Our target was NsrR, a helix-turn-helix transcriptional regulator of the Rrf2 family from Alphaproteobacteria. The site spanned several helices and a long loop, mixing exposed hydrophobic side chains with charged and polar ones.

Here is the target: MKITQFTDFSIRLLIYLSRHRDRVVTVREVAEYYDISAEHLKKIVRSLADLGHVQTVRGKHGGLRLGREPRDIALGHLFRQQENLALLPCHEPCDTCPIVECKLRSLVDNALMAFLAVFDGKTLADVI

And here is the starting design, a 93-residue minibinder: QRSRGLSRKERRLLRHLEYVARSDESNENKARKYELYATIGLQQGYGVSDALLRVLDEALDRVATTPAARRAAAEAKRQVRALRAEHRRAARR

This is the structural model for those sequences.
Amino acid sequence: MKITQFTDFSIRLLIYLSRHRDRVVTVREVAEYYDISAEHLKKIVRSLADLGHVQTVRGKHGGLRLGREPRDIALGHLFRQQENLALLPCHEPCDTCPIVECKLRSLVDNALMAFLAVFDGKTLADVI
Amino acid sequence: QRSRGLSRKERRLLRHLEYVARSDESNENKARKYELYATIGLQQGYGVSDALLRVLDEALDRVATTPAARRAAAEAKRQVRALRAEHRRAARR
């Protein structure tokens, strides 16, 4: 189990924007700050803007700003938006396992709930 | 009648929910597992239809028996609806 780069950089972008709320921030400056590809960051921006966490500002002085207050960006919800929680093949729709009452799946599901529980009740404000 | 209008994959998900319902887990944990399964369904592209959403709401109402379980059930309903709406918007684009 591994948190994706997409989620990691999503959170890093949100932290950066939270710390620079007094101005519009460019994709270039964030990409340089974290040493990540601008192309990858643009995909992250698109995703977070679709979710309402980032606001894009058009024009020659355009760029990025936070789309919600940090206290309104729930980290547990963000993980659900960004991470694939199908850890077992039997979570996937194409799986053929006939067992429905599976103690292994139950244990894995408990582990997933415990992971999410750490972030449920936490917001971006808790990590800035 | 609960399975009426459900896809084959939603019916598979329903069987997992029924197993959780019969378990001896706390009602708070049951509510969290119902939300987890709905989240996975949305992520895996078989969605949460209106029919399955009604089944989930009824299951969540049945476990909302203590203050902790009521809070978990209410949060589960909010999370499922938010994620479902997001997935439906993405599908229309």

None of these binders was made or assayed; every structure and outcome was computed. Each mutant was built on, and compared with, the best design so far, the incumbent. Changes were always in the binder, and the contact partners named for binder residues always belong to the target.

## Q44L and Y46W

We begin at the end of the binder's second helix. Q44 hydrogen-bonded to the target's N84 and touched A86, E92 and P93, while Y46, in the following loop, rested on P93. With Q44L and Y46W, the modelled interface deteriorated. Tryptophan kept P93, but leucine held only A86 and E92. Losing the N84 bond was a plausible cause, though neither change was isolated.

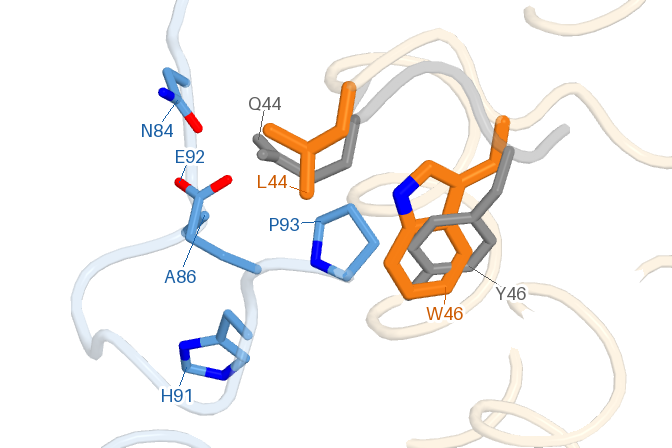
Q44L and Y46W near the target's N84 and P93, with old side chains gray, new ones orange and target residues blue. The close-ups each come from a single predicted structure, whose polar contacts are dashed; a bond that most other predictions lack is treated as absent in the text.

## K9L and Q44N

Next, K9L replaced a first-helix lysine lying against P93, and Q44N shortened the amide bonded to N84. Predicted affinity held about level, and the incumbent stayed. Leucine still touched P93 and asparagine still reached N84, suggesting that either amide could serve at position 44.

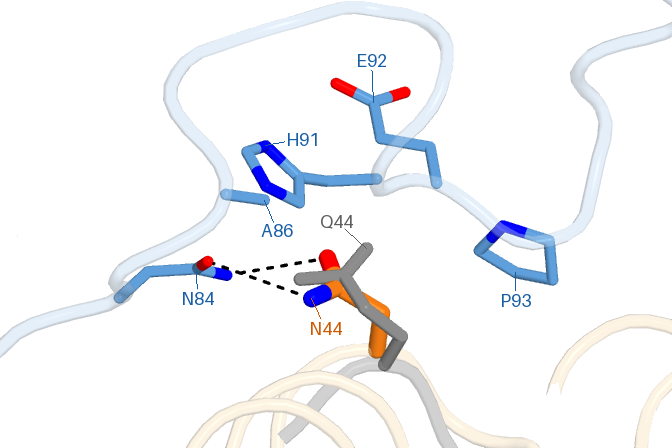
Q44N beside the target's N84 and P93.

## R12V and K33W

The binder's R12, in the first helix, formed a salt bridge with D95 and bonded to the C97 backbone. Its K33, in the second, bonded to S106 and N110 and touched M113. R12V with K33W came out far behind in the prediction. No reliable binding pose emerged, perhaps because polar anchors on both helices went at once.

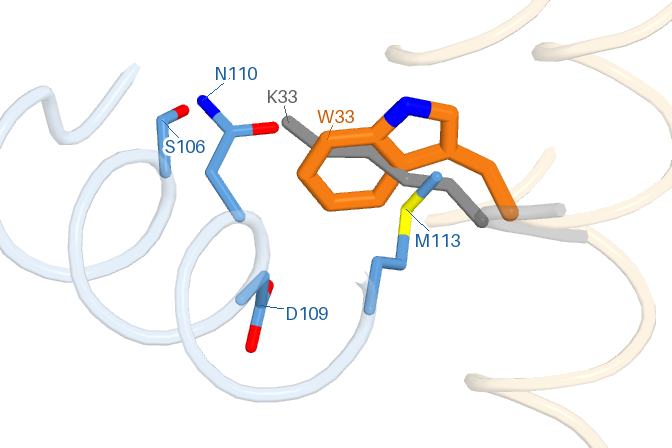
K33W among the target's S106, N110 and M113.

## N29W and Q43R

Along the second helix, N29 only grazed M113, whereas Q43 bonded to the backbone of R80, E83 and L85. The mutant carrying N29W and Q43R was predicted to bind worse. Tryptophan bonded to N110 and leaned on M113, but arginine kept only the E83 bond. Either larger side chain may have fitted poorly.

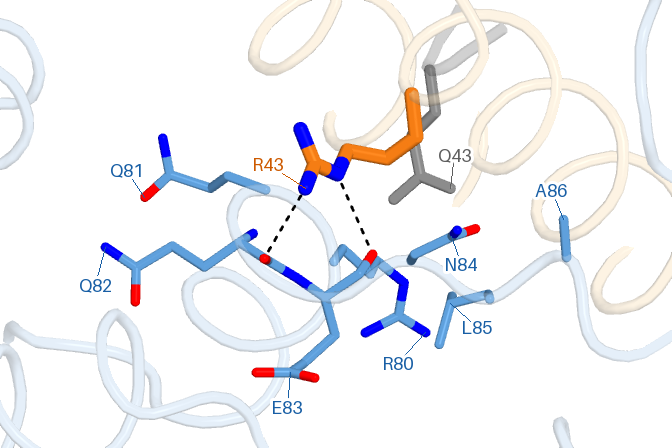
Q43R alongside the target's R80 through A86.

## N29Y and Q44L

N29Y put a ring at the same glancing contact with M113, while Q44L removed the amide facing N84. The predicted effect was negative. Tyrosine lay against N110 and M113, and leucine against A86, E92 and P93. The added packing apparently could not replace the N84 bond, although the ring may have carried its own cost.

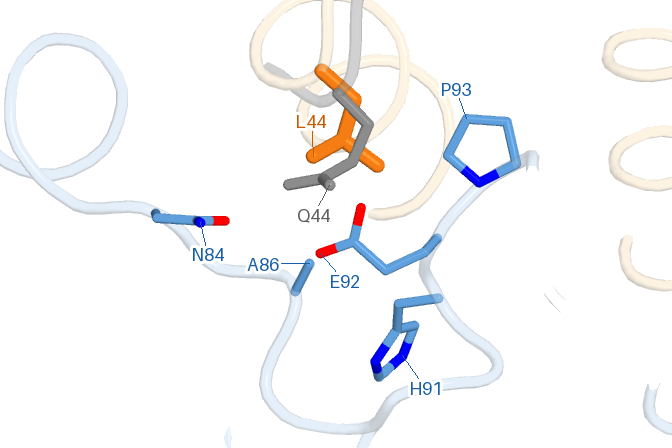
Q44L with the target's N84, A86, E92 and P93.

## K33L and Q44P

Here K33L removed the amine bonded to S106 and N110, and Q44P the amide bonded to N84. Predicted affinity fell sharply, and the binder could not be placed with confidence. Besides the loss of polar groups, proline may have disturbed the second helix.

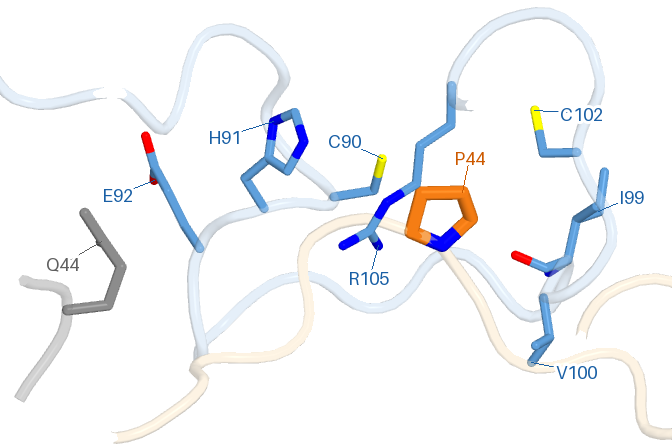
Q44P laid onto the incumbent's pose, with the target's H91, E92, V100 and R105.

## Q43S

How much did the binder's Q43 contribute through its bonds to the backbone of R80, E83 and L85? With Q43S alone, the predicted effect was roughly neutral, and glutamine stayed. Serine scarcely reached the target, while the binder's R12 and I40 gained contacts. Those backbone bonds therefore seemed dispensable, or at least replaceable.

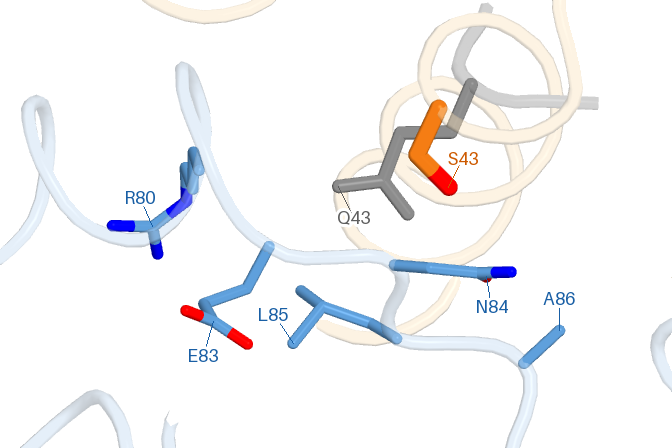
Q43S near the target's R80, E83 and L85.

## K9A and L36R

K9A trimmed the lysine on P93, and L36R replaced a mid-helix leucine nestled against D109 and L112. This mutant was predicted to bind far worse, and its position on the target was uncertain. A charge beside the hydrophobic L112 of the target was the likelier problem, though K9A could have contributed.

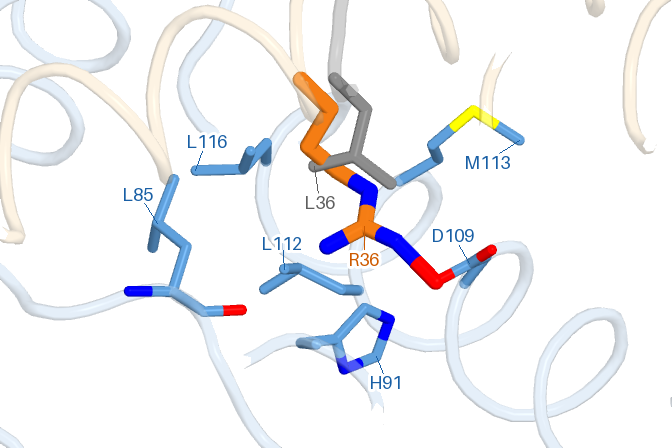
L36R among the target's D109, L112 and L116.

## L36Q and Q79E

L36Q offered D109 and L112 a neutral amide instead of leucine. In the fourth helix, Q79E turned a hydrogen-bond partner of R80 into an acid. The modelled interface deteriorated severely, leaving no trustworthy contacts to inspect. Polarity at position 36 was again a suspect, but could not be separated from the other change.

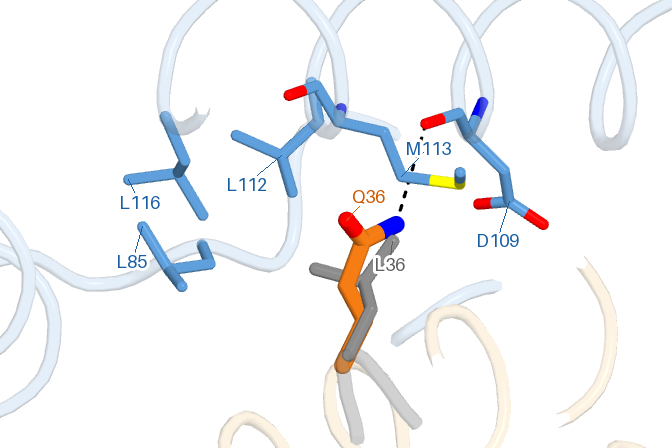
L36Q facing the target's L85, D109 and L112.

## Y19W

Back in the first helix, Y19W enlarged a ring resting on E101. The mutant came out about even in the prediction and was not kept. Tryptophan preserved that contact, while the binder's R22 lost its salt bridge to E101 and its R12 engaged D95 further. The larger ring seemed to offer no net advantage.

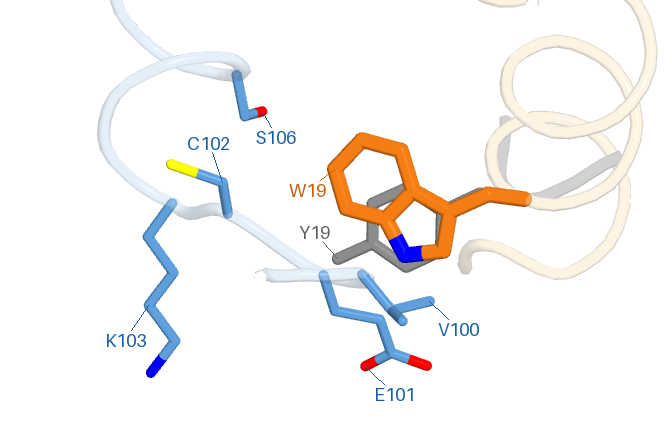
Y19W beside the target's V100 and E101.

## Y37F and H87F

The binder's Y37, in the second helix, touched D109 and hydrogen-bonded to it; its H87, in the fourth, had no lasting partner. With Y37F and H87F, predicted affinity rose, and this mutant became the incumbent. F37 still lay against D109, and F87 brushed R80 and Q81. The hydroxyl appeared unnecessary, but the contacts did not explain the gain or reveal which change produced it.

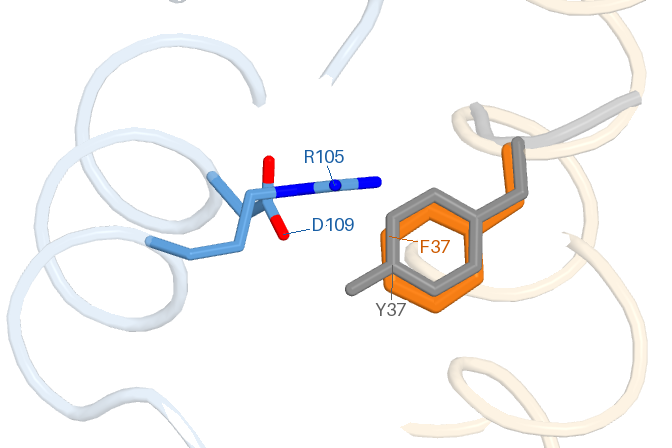
Y37F with the target's R105 and D109.

## K33M and A82E

K33M swapped the lysine bonded to S106 and N110 for an uncharged chain of similar shape. A82E lengthened a fourth-helix residue just within reach of H77. The pair came out behind in the prediction. Glutamate settled against H77, but methionine retained only M113, suggesting that lysine's amine mattered along with its hydrocarbon stem.

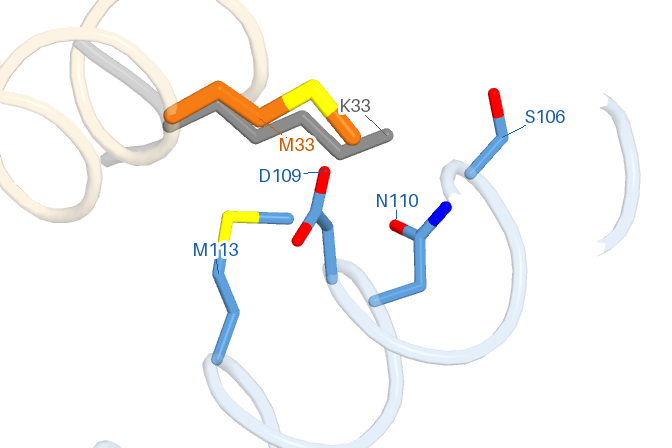
K33M near the target's S106, N110 and M113.

## I40L

In the second helix, I40 sat against L85, A86 and H91. I40L left predicted affinity essentially unchanged, so isoleucine remained. Leucine met the same partners, and this patch appeared to accept either branching pattern in a hydrophobic side chain of that size.

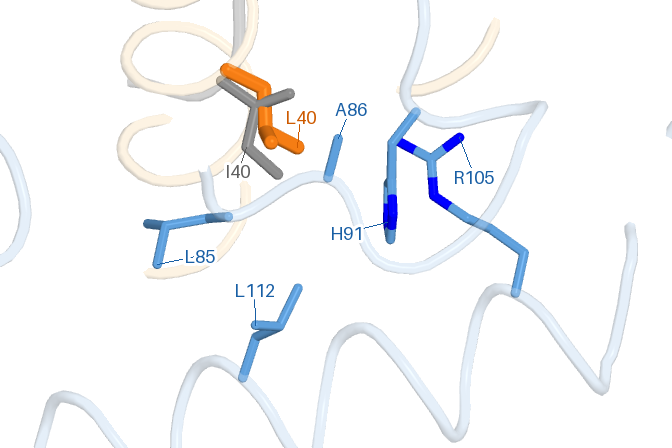
I40L against the target's L85, A86 and H91.

## E25K and L83I

E25K reversed the charge of a loop residue skimming N110, and L83I reshaped a fourth-helix contact with H77, R80 and Q81. Predicted affinity fell. The new lysine found no stable partner, isoleucine lost Q81, and the binder's K33 lost its bond to S106. Either region could have been responsible.

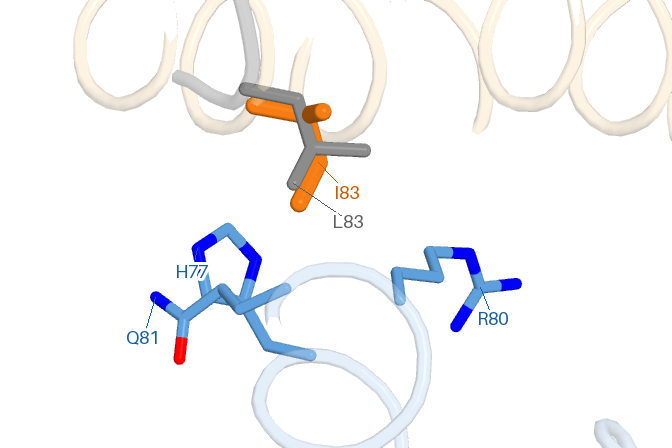
L83I with the target's H77, R80 and Q81.

## Q79M

One helical turn away, the binder's Q79 lay against R80. With Q79M, the modelled interface improved, giving a new incumbent. Methionine touched both H77 and R80, although the binder's L83 gave up H77. This change stood alone, so it earned the credit: a flexible, nonpolar chain probably suited the histidine ring and arginine stem better than an amide did.

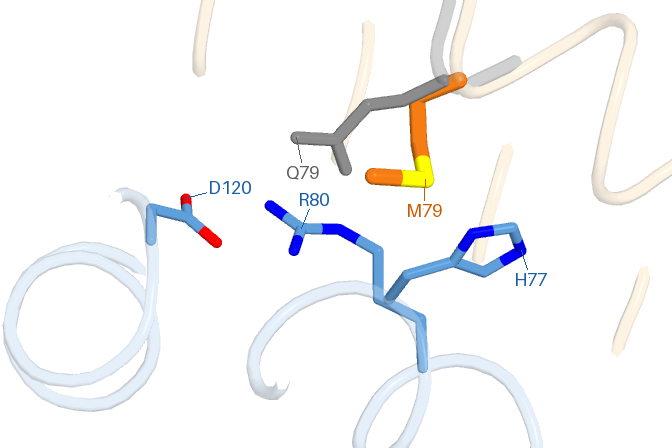
Q79M beside the target's H77 and R80.

## E86R

Farther along that helix, E86 hydrogen-bonded to H77 and Q81. The predicted effect of E86R was negative. Arginine lost those bonds and touched L51 instead. An acceptor such as glutamate seemed better matched to this spot than a positively charged donor.

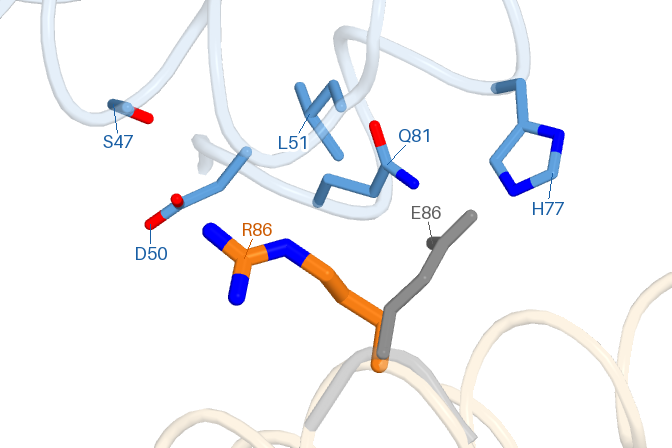
E86R among the target's L51, H77 and Q81.

## L36F and I40Y

Now consider two aromatic changes in the second helix. L36F replaced the leucine on D109 and L112, and I40Y the isoleucine on L85, A86 and H91. The mutant came out far behind in the prediction, with no dependable bound arrangement. One or both rings may have been too bulky for the space.

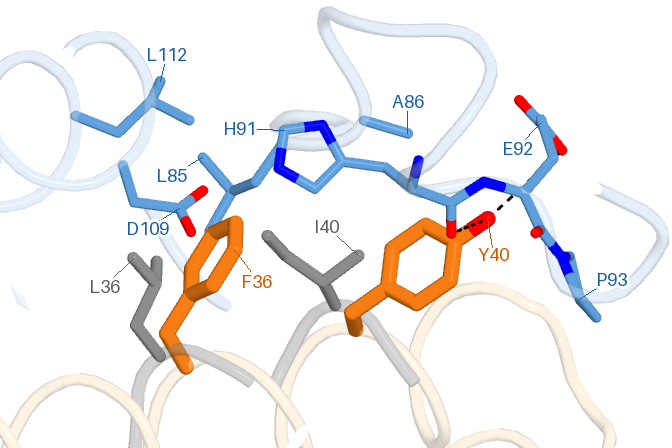
L36F and I40Y near the target's L85, H91 and L112.

## E35A and Q44K

E35A removed a second-helix acid paired with R80, while Q44K replaced the amide bonded to N84. Together they were predicted to bind worse. Alanine made no lasting contact, and lysine traded N84 for a salt bridge with E92. The new ion pair apparently did not repay the losses.

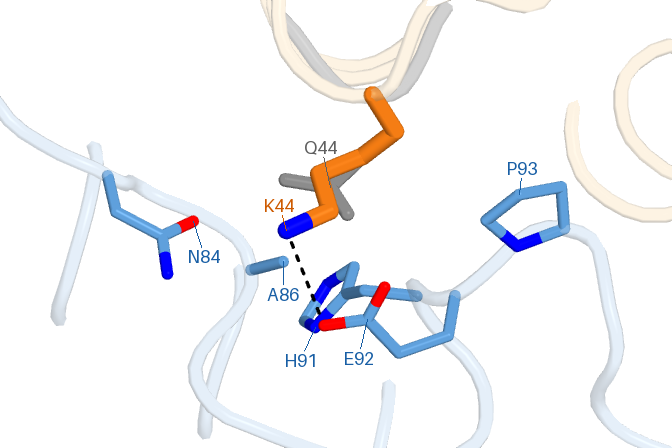
Q44K with the target's N84, E92 and P93.

## Y19W revisited

The binder's Y19 still rested on E101, and Y19W was tried on the current incumbent. The modelled interface was about as good as before, and tyrosine stayed. Tryptophan simply kept the same partner, suggesting that either ring sufficed.

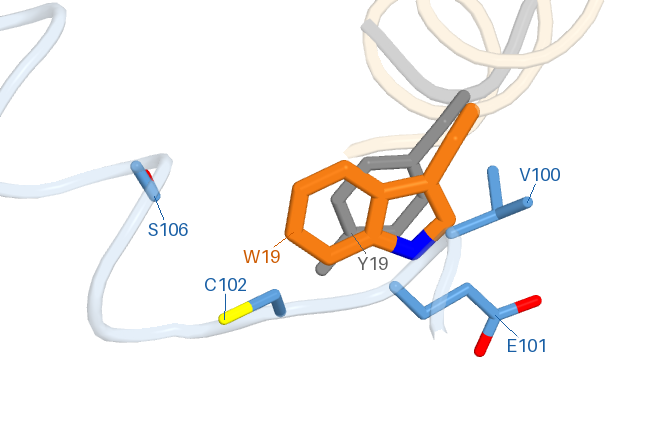
Y19W near the target's V100, E101 and C102.

## What the predictions favored

The best design carried Y37F, Q79M and H87F. It was predicted to bind far better than the start, with a confidently modelled interface.

Here is its sequence: QRSRGLSRKERRLLRHLEYVARSDESNENKARKYELFATIGLQQGYGVSDALLRVLDEALDRVATTPAARRAAAEAKRMVRALRAEFRRAARR

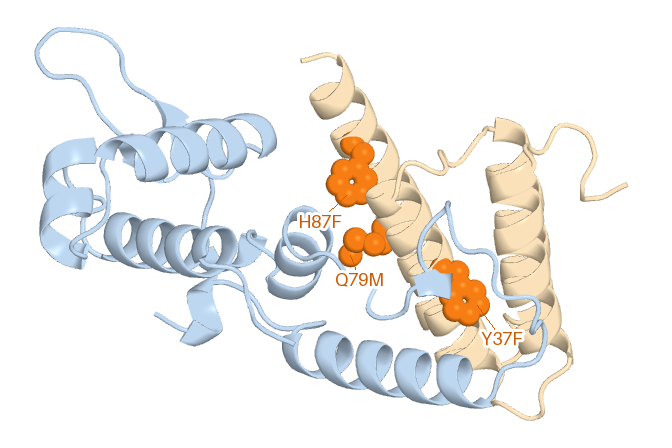
The final complex, with the target pale blue, the binder pale orange and the side chains changed from the start as orange spheres.

So what did this target want? The predictions favored a binder whose second helix presented medium-sized aliphatic side chains: leucine at 36, and isoleucine or leucine at 40. Around them, the favored designs kept K33 facing the target's N110, E35 paired with its R80, and an amide at 44 reaching its N84, with the first helix's R12 bridging to its D95. Most of that evidence came from paired changes, so individual contributions remained inferences.

On the binder's fourth helix, single changes supported methionine at 79 and glutamate at 86, both beside the target's H77. Phenylalanines at 37 and 87 were favored as a pair, while 19 tolerated tryptophan and 43 serine. The predictions argued against polar residues at 36, rings at 36 and 40 together, arginine at 86, and giving up the hydrogen bonds at 33 or 44 for hydrophobic packing.